# Mutating a nanobody against a cold-shock protein

The target is a cold-shock protein from Alphaproteobacteria: MQKGNVAWFSAGKGFGFITPEGSSEDIYINIKIVRDAGFEALESGQAVGYETGEGQDGRPSVVKLTLL

The starting nanobody, numbered sequentially rather than by an antibody scheme, is: QVQLVESGGGLVQAGGSLRLSCAASGISVSLLIVAWYRQDPGKQRALVARIYPNGNANYDDSVKGRFTISRDNAKNTVHLQMNSLKPEDTAVYYCNALRTDTLEYYWGQGTQVTVSS

In silico complex, binder last:
């Protein structure tokens, strides 16, 4: 499980980004993954655990979210 | 039609400063996630800084404390203030934007920054 903080999230737009601990390479997260974890939105600065996978366009994306 | 135009690059002595500008047209910068990337010869573009619509910013470790990304909604422009420049900062710098309503990416043409000893 990787750790990071929410950089930005918009429930209205349906996505956001997470800044990994120790990295500046922010990772895309779709609201579907947030909802699969049982939540409707994320807050900027929120600490999260996550797992990465390959998204639809080959871009790294969050595939599993765990709130800390 | 969304377009990004970079300006402000050039030649500067080590220890000097430059201010890069990325002017957007066709959309408000308030709807964009804007980033600056750098490209060294023969390498992939690397993230330098990113700014989100809420004003949150993220920086590569090598530029923290020296570079500042900012957004000017009135001028529809994003800036990269580059202070305490080093020869290692020499690269082509590109403006990149993600349009948050369509998830489309746009790139500028790049601007050369050259830092001499």
């Amino acid at each position: 499980m990787q750790k990071g903080n929410v950089a930005w999230f918009s429930a209205g737009k349906g996505f956001g980004f997470i800044t990994p601990e120790g990295s500046s390479e922010d990772i895309y997260i779709n609201i579907k993954i947030v909802r699969d974890a049982g939540f409707e939105a994320l807050e900027s600065g929120q600490a999260v655990g996550y797992e990465t996978g390959e998204g639809q366009d080959g871009r790294p994306s969050v595939v599993k979210l765990t709130l800390l | 039609q969304v377009q990004l135009v970079e300006s402000g690059g050039g030649l500067v002595q080590a220890g000097g400063s430059l201010r890069l500008s990325c002017a957007a047209s066709g959309i408000s910068v308030s709807l964009l996630i804007v980033a600056w990337y750098r490209q060294d010869p023969g390498k992939q573009r690397a993230l330098v800084a990113r700014i989100y619509p809420n004003g949150n910013a993220n920086y590569d470790d090598s530029v923290k404390g020296r570079f500042t990304i900012s957004r000017d909604n009135a001028k529809n422009t994003v800036h990269l203030q580059m202070n305490s420049l080093k020869p290692e900062d020499t690269a082509v710098y590109y403006c990149n934007a993600l349009r948050t309503d369509t998830l489309e990416y746009y790139w500028g043409q790049g601007t050369q920054v050259t830092v001499s000893s």

Every structure here is predicted, and every outcome comes from comparing modelled interfaces rather than from measurement.

## 1. I33L

Is this binder improved by I33L? It appears not; predicted binding becomes far worse. In CDR1, I33 rests against W8 and F17, two aromatic residues on the target's strands. With leucine, the nanobody can no longer be placed reliably. Leucine is equally hydrophobic but branches one carbon farther from the backbone, so shape probably matters here. The starting design remains the current lead.

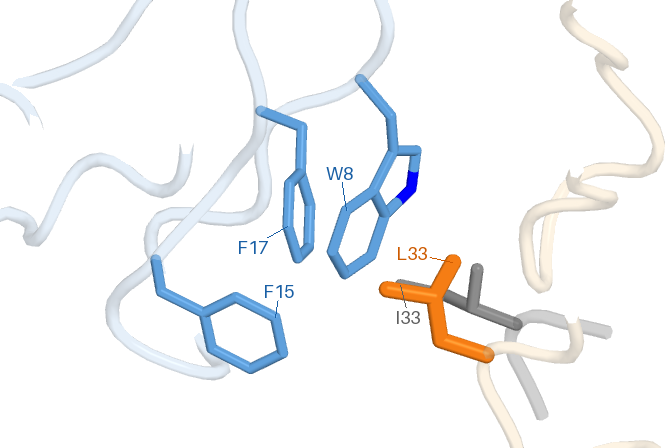
I33L beside target W8, F15 and F17, with the old side chain gray, the new one orange and target residues blue. Here and below, any dashes link polar atoms that lie close in one sampled model; the discussion ignores those that don't recur across predictions.

## 2. R99D

Would you say the R99D variant loses or gains affinity? It gains predicted affinity and becomes the current lead. Neither arginine nor aspartate at this CDR3 position makes lasting contact with the target, but the neighbors respond: binder T100 gains a hydrogen bond to K13, in a target loop, and binder D101 forms a salt bridge with the same lysine. Reversing the charge may make CDR3 more welcoming to lysine, or let it settle differently.

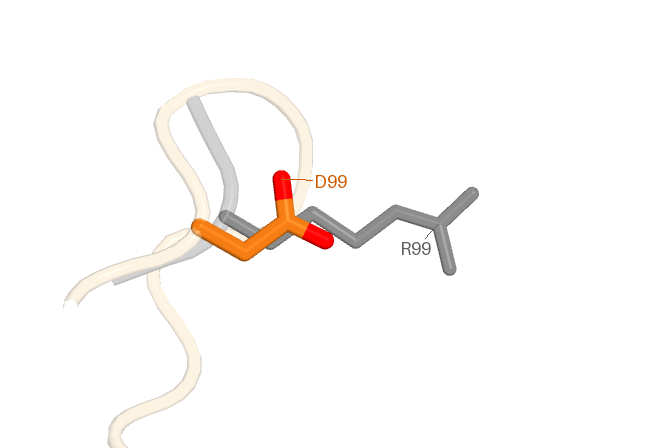
R99D in the binder, with no target residue near enough to be drawn.

## 3. L103E

Can you tell me whether binding gets worse or better with L103E? Better, the prediction says. L103, in CDR3, lies against target F15. Glutamate preserves that contact and also reaches Y28 on a target strand, touching it and forming a hydrogen bond, while binder L98 gains contact with F15. Glutamate probably fits because its carbon stem can lie along a ring while its tip accepts a bond from tyrosine. The current lead now carries R99D/L103E.

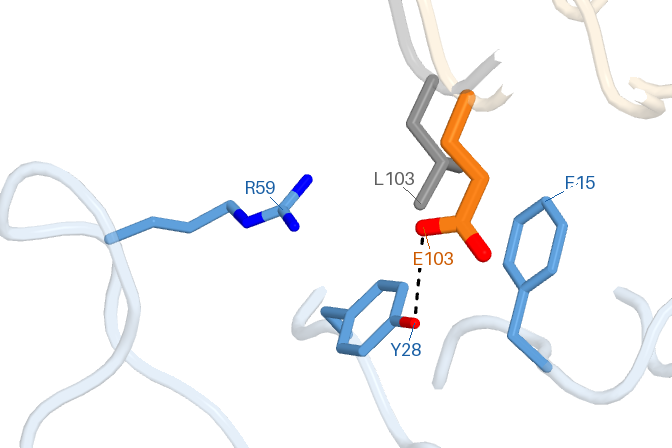
L103E with target F15, Y28 and R59.

## 4. I33L

With R99D/L103E in place, does I33L improve or worsen binding? It worsens predicted binding severely, and I33 stays. This time the modelled complex offers a clue: where isoleucine touches both W8 and F17 of the target, leucine touches only F17. Isoleucine's branch near the backbone seems to be what lets this CDR1 position meet both rings.

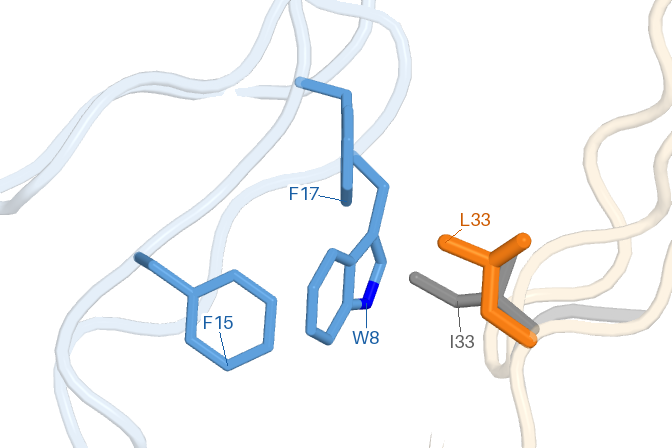
I33L with target W8, F15 and F17.

## 5. P53G

Is the current lead improved by P53G? Apparently not; modelled binding drops sharply, so proline is kept. P53, in CDR2, sits against target W8, which glycine only grazes. Proline offers a nonpolar ring and also restrains the backbone, whereas glycine has no side chain and allows great freedom. The cost may therefore include a looser loop as well as the faded contact.

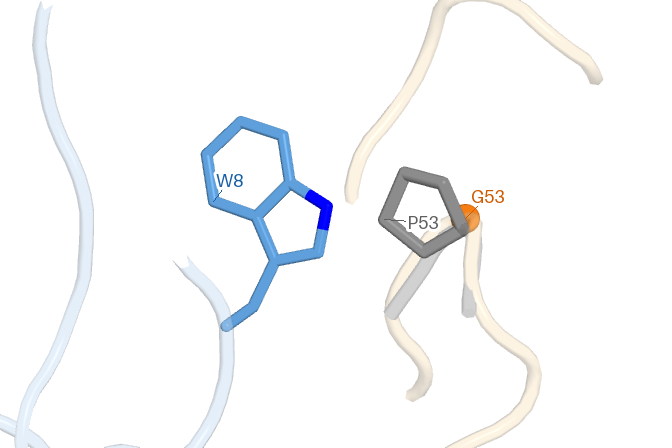
P53G next to target W8.

## 6. R50Y

Does the R50Y variant lose or gain affinity relative to the current lead? It loses a great deal of predicted affinity and is set aside. R50, in CDR2, forms a salt bridge with D26 in a target loop. Tyrosine instead touches D26 and hydrogen-bonds to both it and the backbone of target S24. Meanwhile, binder N58 loses its bond to D26, and binder E103 no longer rests against target Y28. Neutral hydrogen bonds seem a poor substitute for paired charges here.

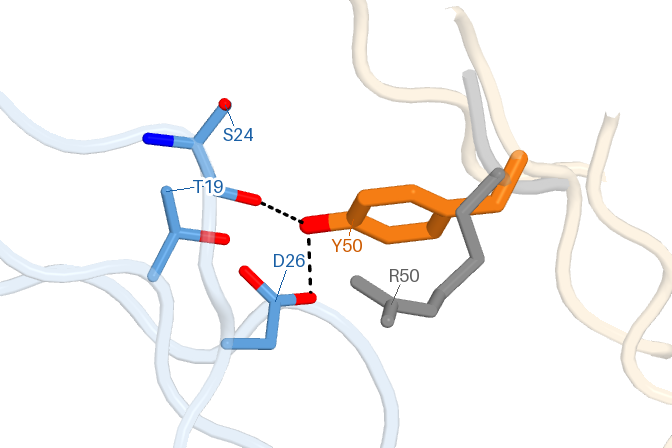
R50Y with target T19, S24 and D26.

## 7. P53D

Can you tell me whether binding gets worse or better with P53D? Much worse, by prediction, and the current lead stands. Aspartate still lies against target W8, as proline does, and even adds a hydrogen bond to it, so the contacts alone do not explain the loss. Perhaps CDR2 needs proline's rigidity, or a charge is costly to shelter from water beside tryptophan.

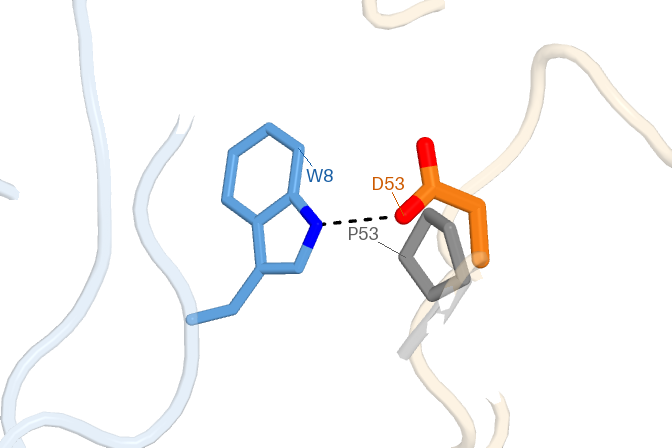
P53D next to target W8.

## 8. L98G

Does L98G improve or worsen binding to the target? It is expected to worsen it greatly, so L98 remains. This CDR3 leucine spans F15 and F17 on the target's strands, and with glycine no dependable binding arrangement emerges. Removing the side chain presumably leaves a gap over two hydrophobic rings that leucine covers well.

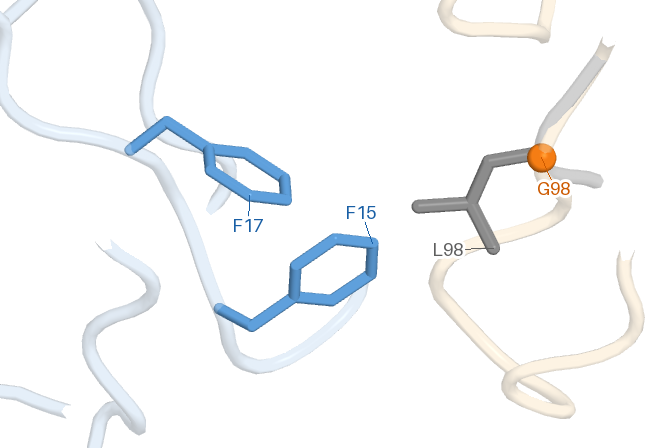
L98G with target F15 and F17, the variant overlaid on the earlier design's pose.

## 9. R50I

Is this binder improved by R50I? It appears not; predicted binding is much poorer, and arginine is retained. Isoleucine cannot reproduce the salt bridge to target D26, and the position of the whole nanobody becomes uncertain. Hydrophobic side chains suit the target's rings, but this part of CDR2 faces a carboxylate, which probably needs a charged partner.

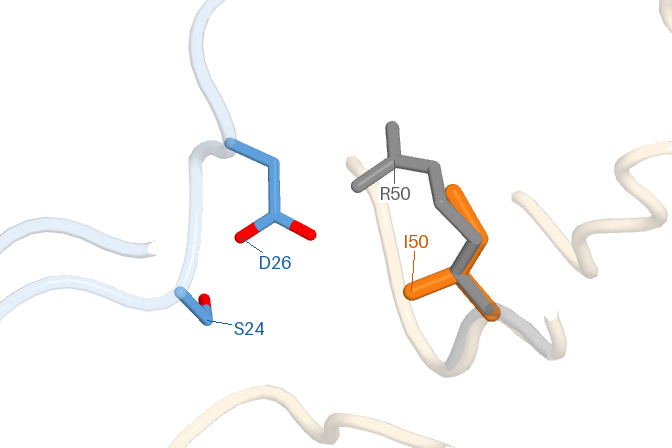
R50I with target S24 and D26, the variant overlaid on the earlier design's pose.

## 10. Y52L

Would you expect the Y52L variant to lose or gain affinity? It loses heavily in the prediction and is not carried forward. Y52, in CDR2, nestles against target A7, W8 and F17 while hydrogen-bonding to target D26. The leucine variant yields no trustworthy complex. Tyrosine likely serves as a link between the aromatic patch and the acidic loop, and leucine has neither its broad ring nor its hydroxyl.

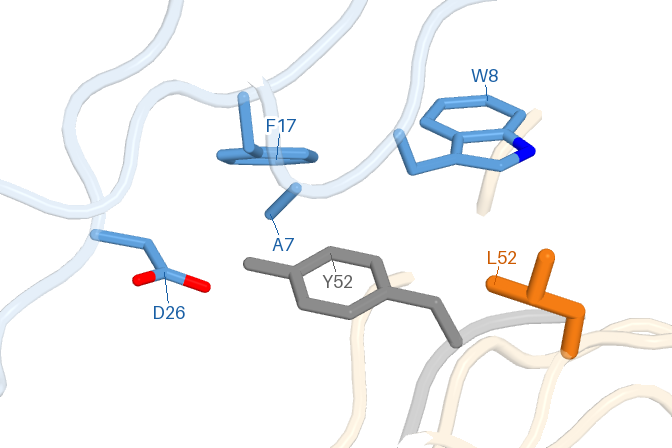
Y52L with target A7, W8, F17 and D26.

## 11. N58G

Can you tell me whether binding gets worse or better with N58G? Most likely neither; predicted binding is about the same, and the current lead keeps N58. This CDR2 asparagine hydrogen-bonds to target D26 and the backbone of target S24, whereas glycine makes no persistent contact. Those bonds apparently add little, perhaps because water can replace them and binder R50 and Y52 already engage D26.

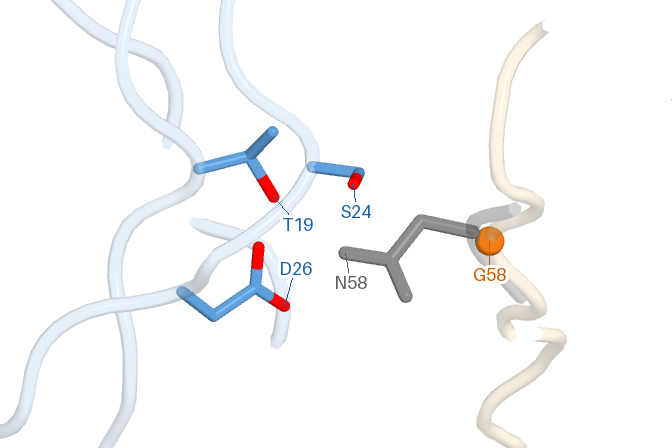
N58G with target T19, S24 and D26.

## 12. P53N

Does P53N improve or worsen binding? It worsens modelled binding by a wide margin, so proline stays. Asparagine hydrogen-bonds to target W8 but gives up proline's snug nonpolar contact. Because asparagine is neutral, charge cannot be the whole explanation for the similar result with aspartate. A need for proline's ring and backbone restraint would account for both.

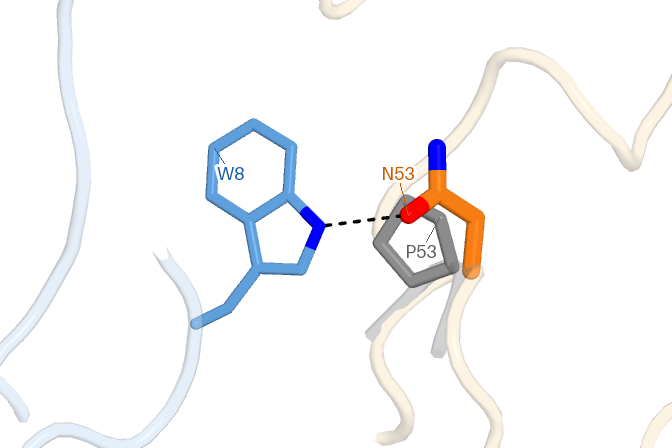
P53N next to target W8.

## 13. R50D

Is the current lead improved by R50D? Evidently not; predicted binding falls steeply, and the mutation is dropped. In place of the salt bridge, aspartate would put a negative charge near target D26, and no convincing placement of the binder results. Repulsion may contribute, but tyrosine, isoleucine and aspartate all lack arginine's positive charge, which is the simplest explanation for their shared outcome.

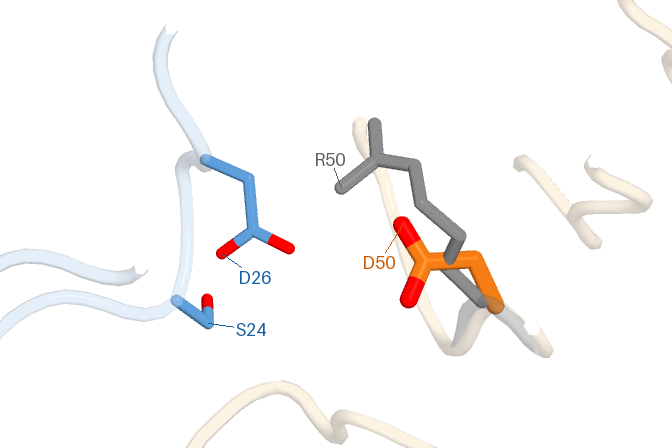
R50D with target S24 and D26, the variant overlaid on the earlier design's pose.

## 14. L98R

Does the L98R variant lose or gain affinity? It suffers a large predicted loss, leaving the current lead unchanged. Arginine gives up leucine's contacts with target F15 and F17 and brings a positive charge close to R59 on a target strand. Binder E103 also loses its hold on target Y28, and binder Y105 its hydrogen bond to R59. Uncovered rings and repelling charges probably combine to unsettle CDR3.

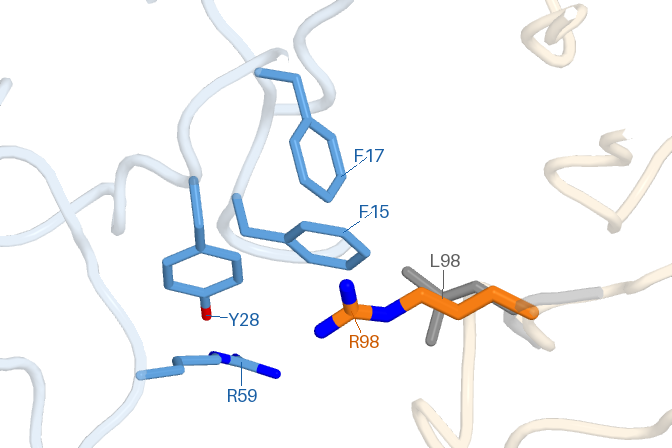
L98R with target F15, F17, Y28 and R59.

## 15. T100Q

Can you tell me whether binding gets worse or better with T100Q? Far worse, as modelled, so threonine is kept. T100, in CDR3, fits against target W8, K13 and F15 and hydrogen-bonds to K13. With glutamine, the prediction cannot say securely how the proteins meet. Glutamine can form hydrogen bonds too, but it may be too long and flexible for a spot that suits threonine's compact methyl and hydroxyl.

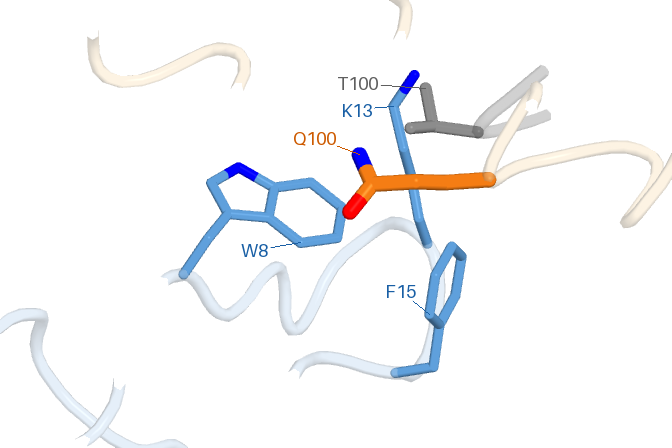
T100Q with target W8, K13 and F15, the variant overlaid on the earlier design's pose.

## 16. E103H

Does E103H improve or worsen binding to the target? It worsens predicted binding substantially, and glutamate stays. Histidine still touches target F15, and binder I33 gains contact with that ring, but both the contact and the hydrogen bond with target Y28 disappear. Leucine also reached only F15, which suggests that engaging Y28 is what makes glutamate valuable in this part of CDR3.

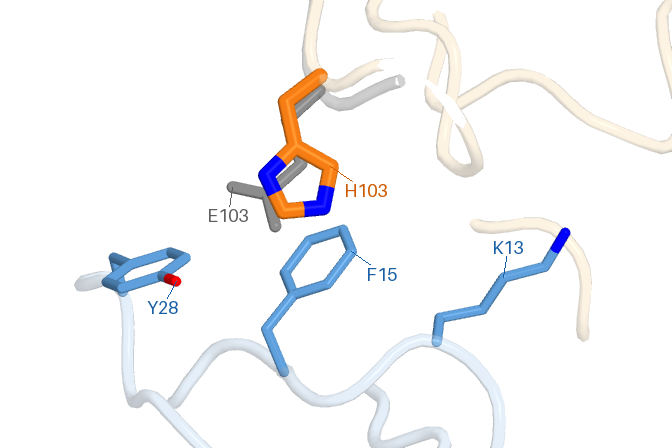
E103H with target K13, F15 and Y28.

## 17. P53A

Is this binder improved by P53A? It appears not; computed binding is far weaker, so P53 remains. Alanine is nonpolar like proline, yet it scarcely reaches target W8. Glycine, aspartate, asparagine and alanine differ in size and polarity but fare similarly. The likeliest reading is that proline both shapes CDR2 and presents a ring to the tryptophan, and none of them does both.

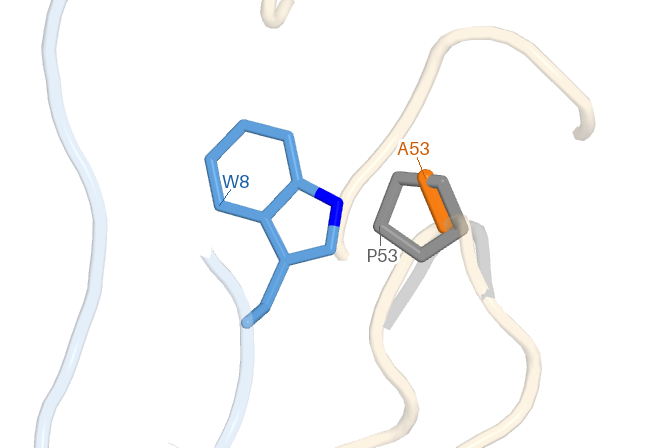
P53A next to target W8.

## 18. L98P

Would you say the L98P variant loses or gains affinity? It loses much of its predicted affinity and is not adopted. The binder shifts, and proline meets target W8 instead of F15 and F17. Binder R50 gains a hydrogen bond to target T19, and binder Y105 now touches and bonds to target D26. However, binder I33 leaves F17, and binder Y52 leaves both W8 and F17. Proline probably lacks leucine's reach and may distort CDR3, and the new contacts apparently cannot replace the aromatic ones.

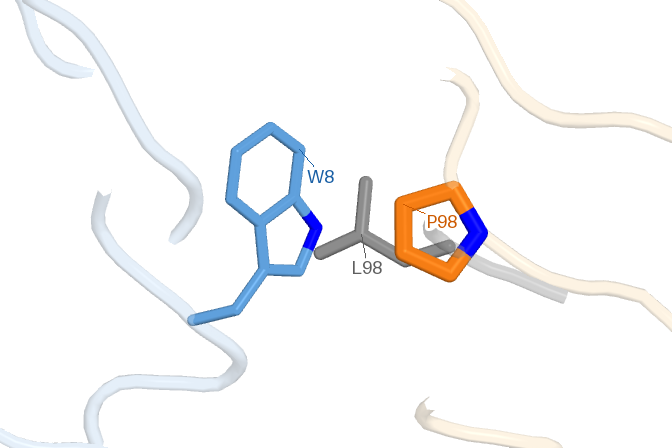
L98P next to target W8, with the old binder overlaid on the new pose.

## What does this target want from a binder?

The best design overall carries R99D/L103E and is predicted to bind far better than the start, with a confidently modelled interface: QVQLVESGGGLVQAGGSLRLSCAASGISVSLLIVAWYRQDPGKQRALVARIYPNGNANYDDSVKGRFTISRDNAKNTVHLQMNSLKPEDTAVYYCNALDTDTEEYYWGQGTQVTVSS

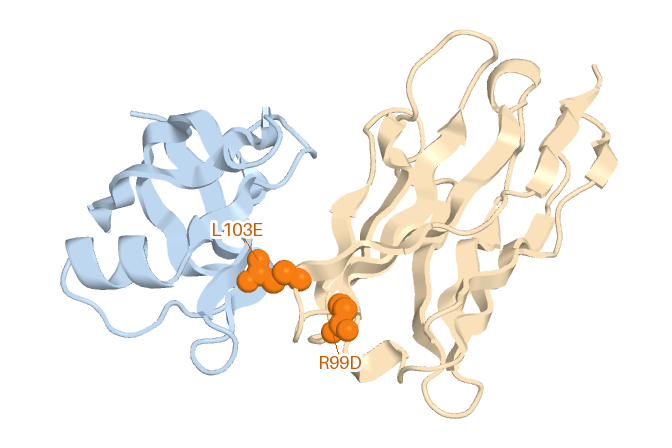
The whole final complex, with the target pale blue, the binder pale orange and the side chains changed by R99D/L103E as orange spheres.

Above all, the predictions favor closely fitted cover for the target's aromatic strand residues W8, F15 and F17. On the binder, that means branched isoleucine at 33, tyrosine's ring and hydroxyl at 52, rigid proline at 53, hydrophobic leucine at 98 and compact threonine at 100.

Around that patch, they favor matched polar partners: arginine at binder position 50 for target D26, and glutamate at 103 for target Y28. Aspartate at 99 appears to help indirectly, as binder T100 and D101 then engage target K13. Binder N58 seems dispensable. Binder N54, N56 and Y105 also form hydrogen bonds with the target, but their importance is untested.

The predictions argue against removing the positive charge facing target D26, bringing one close to target R59, or trading a fitted side chain over the rings for an extra hydrogen bond. On this aromatic surface, even a change as modest as isoleucine to leucine is predicted to cost dearly.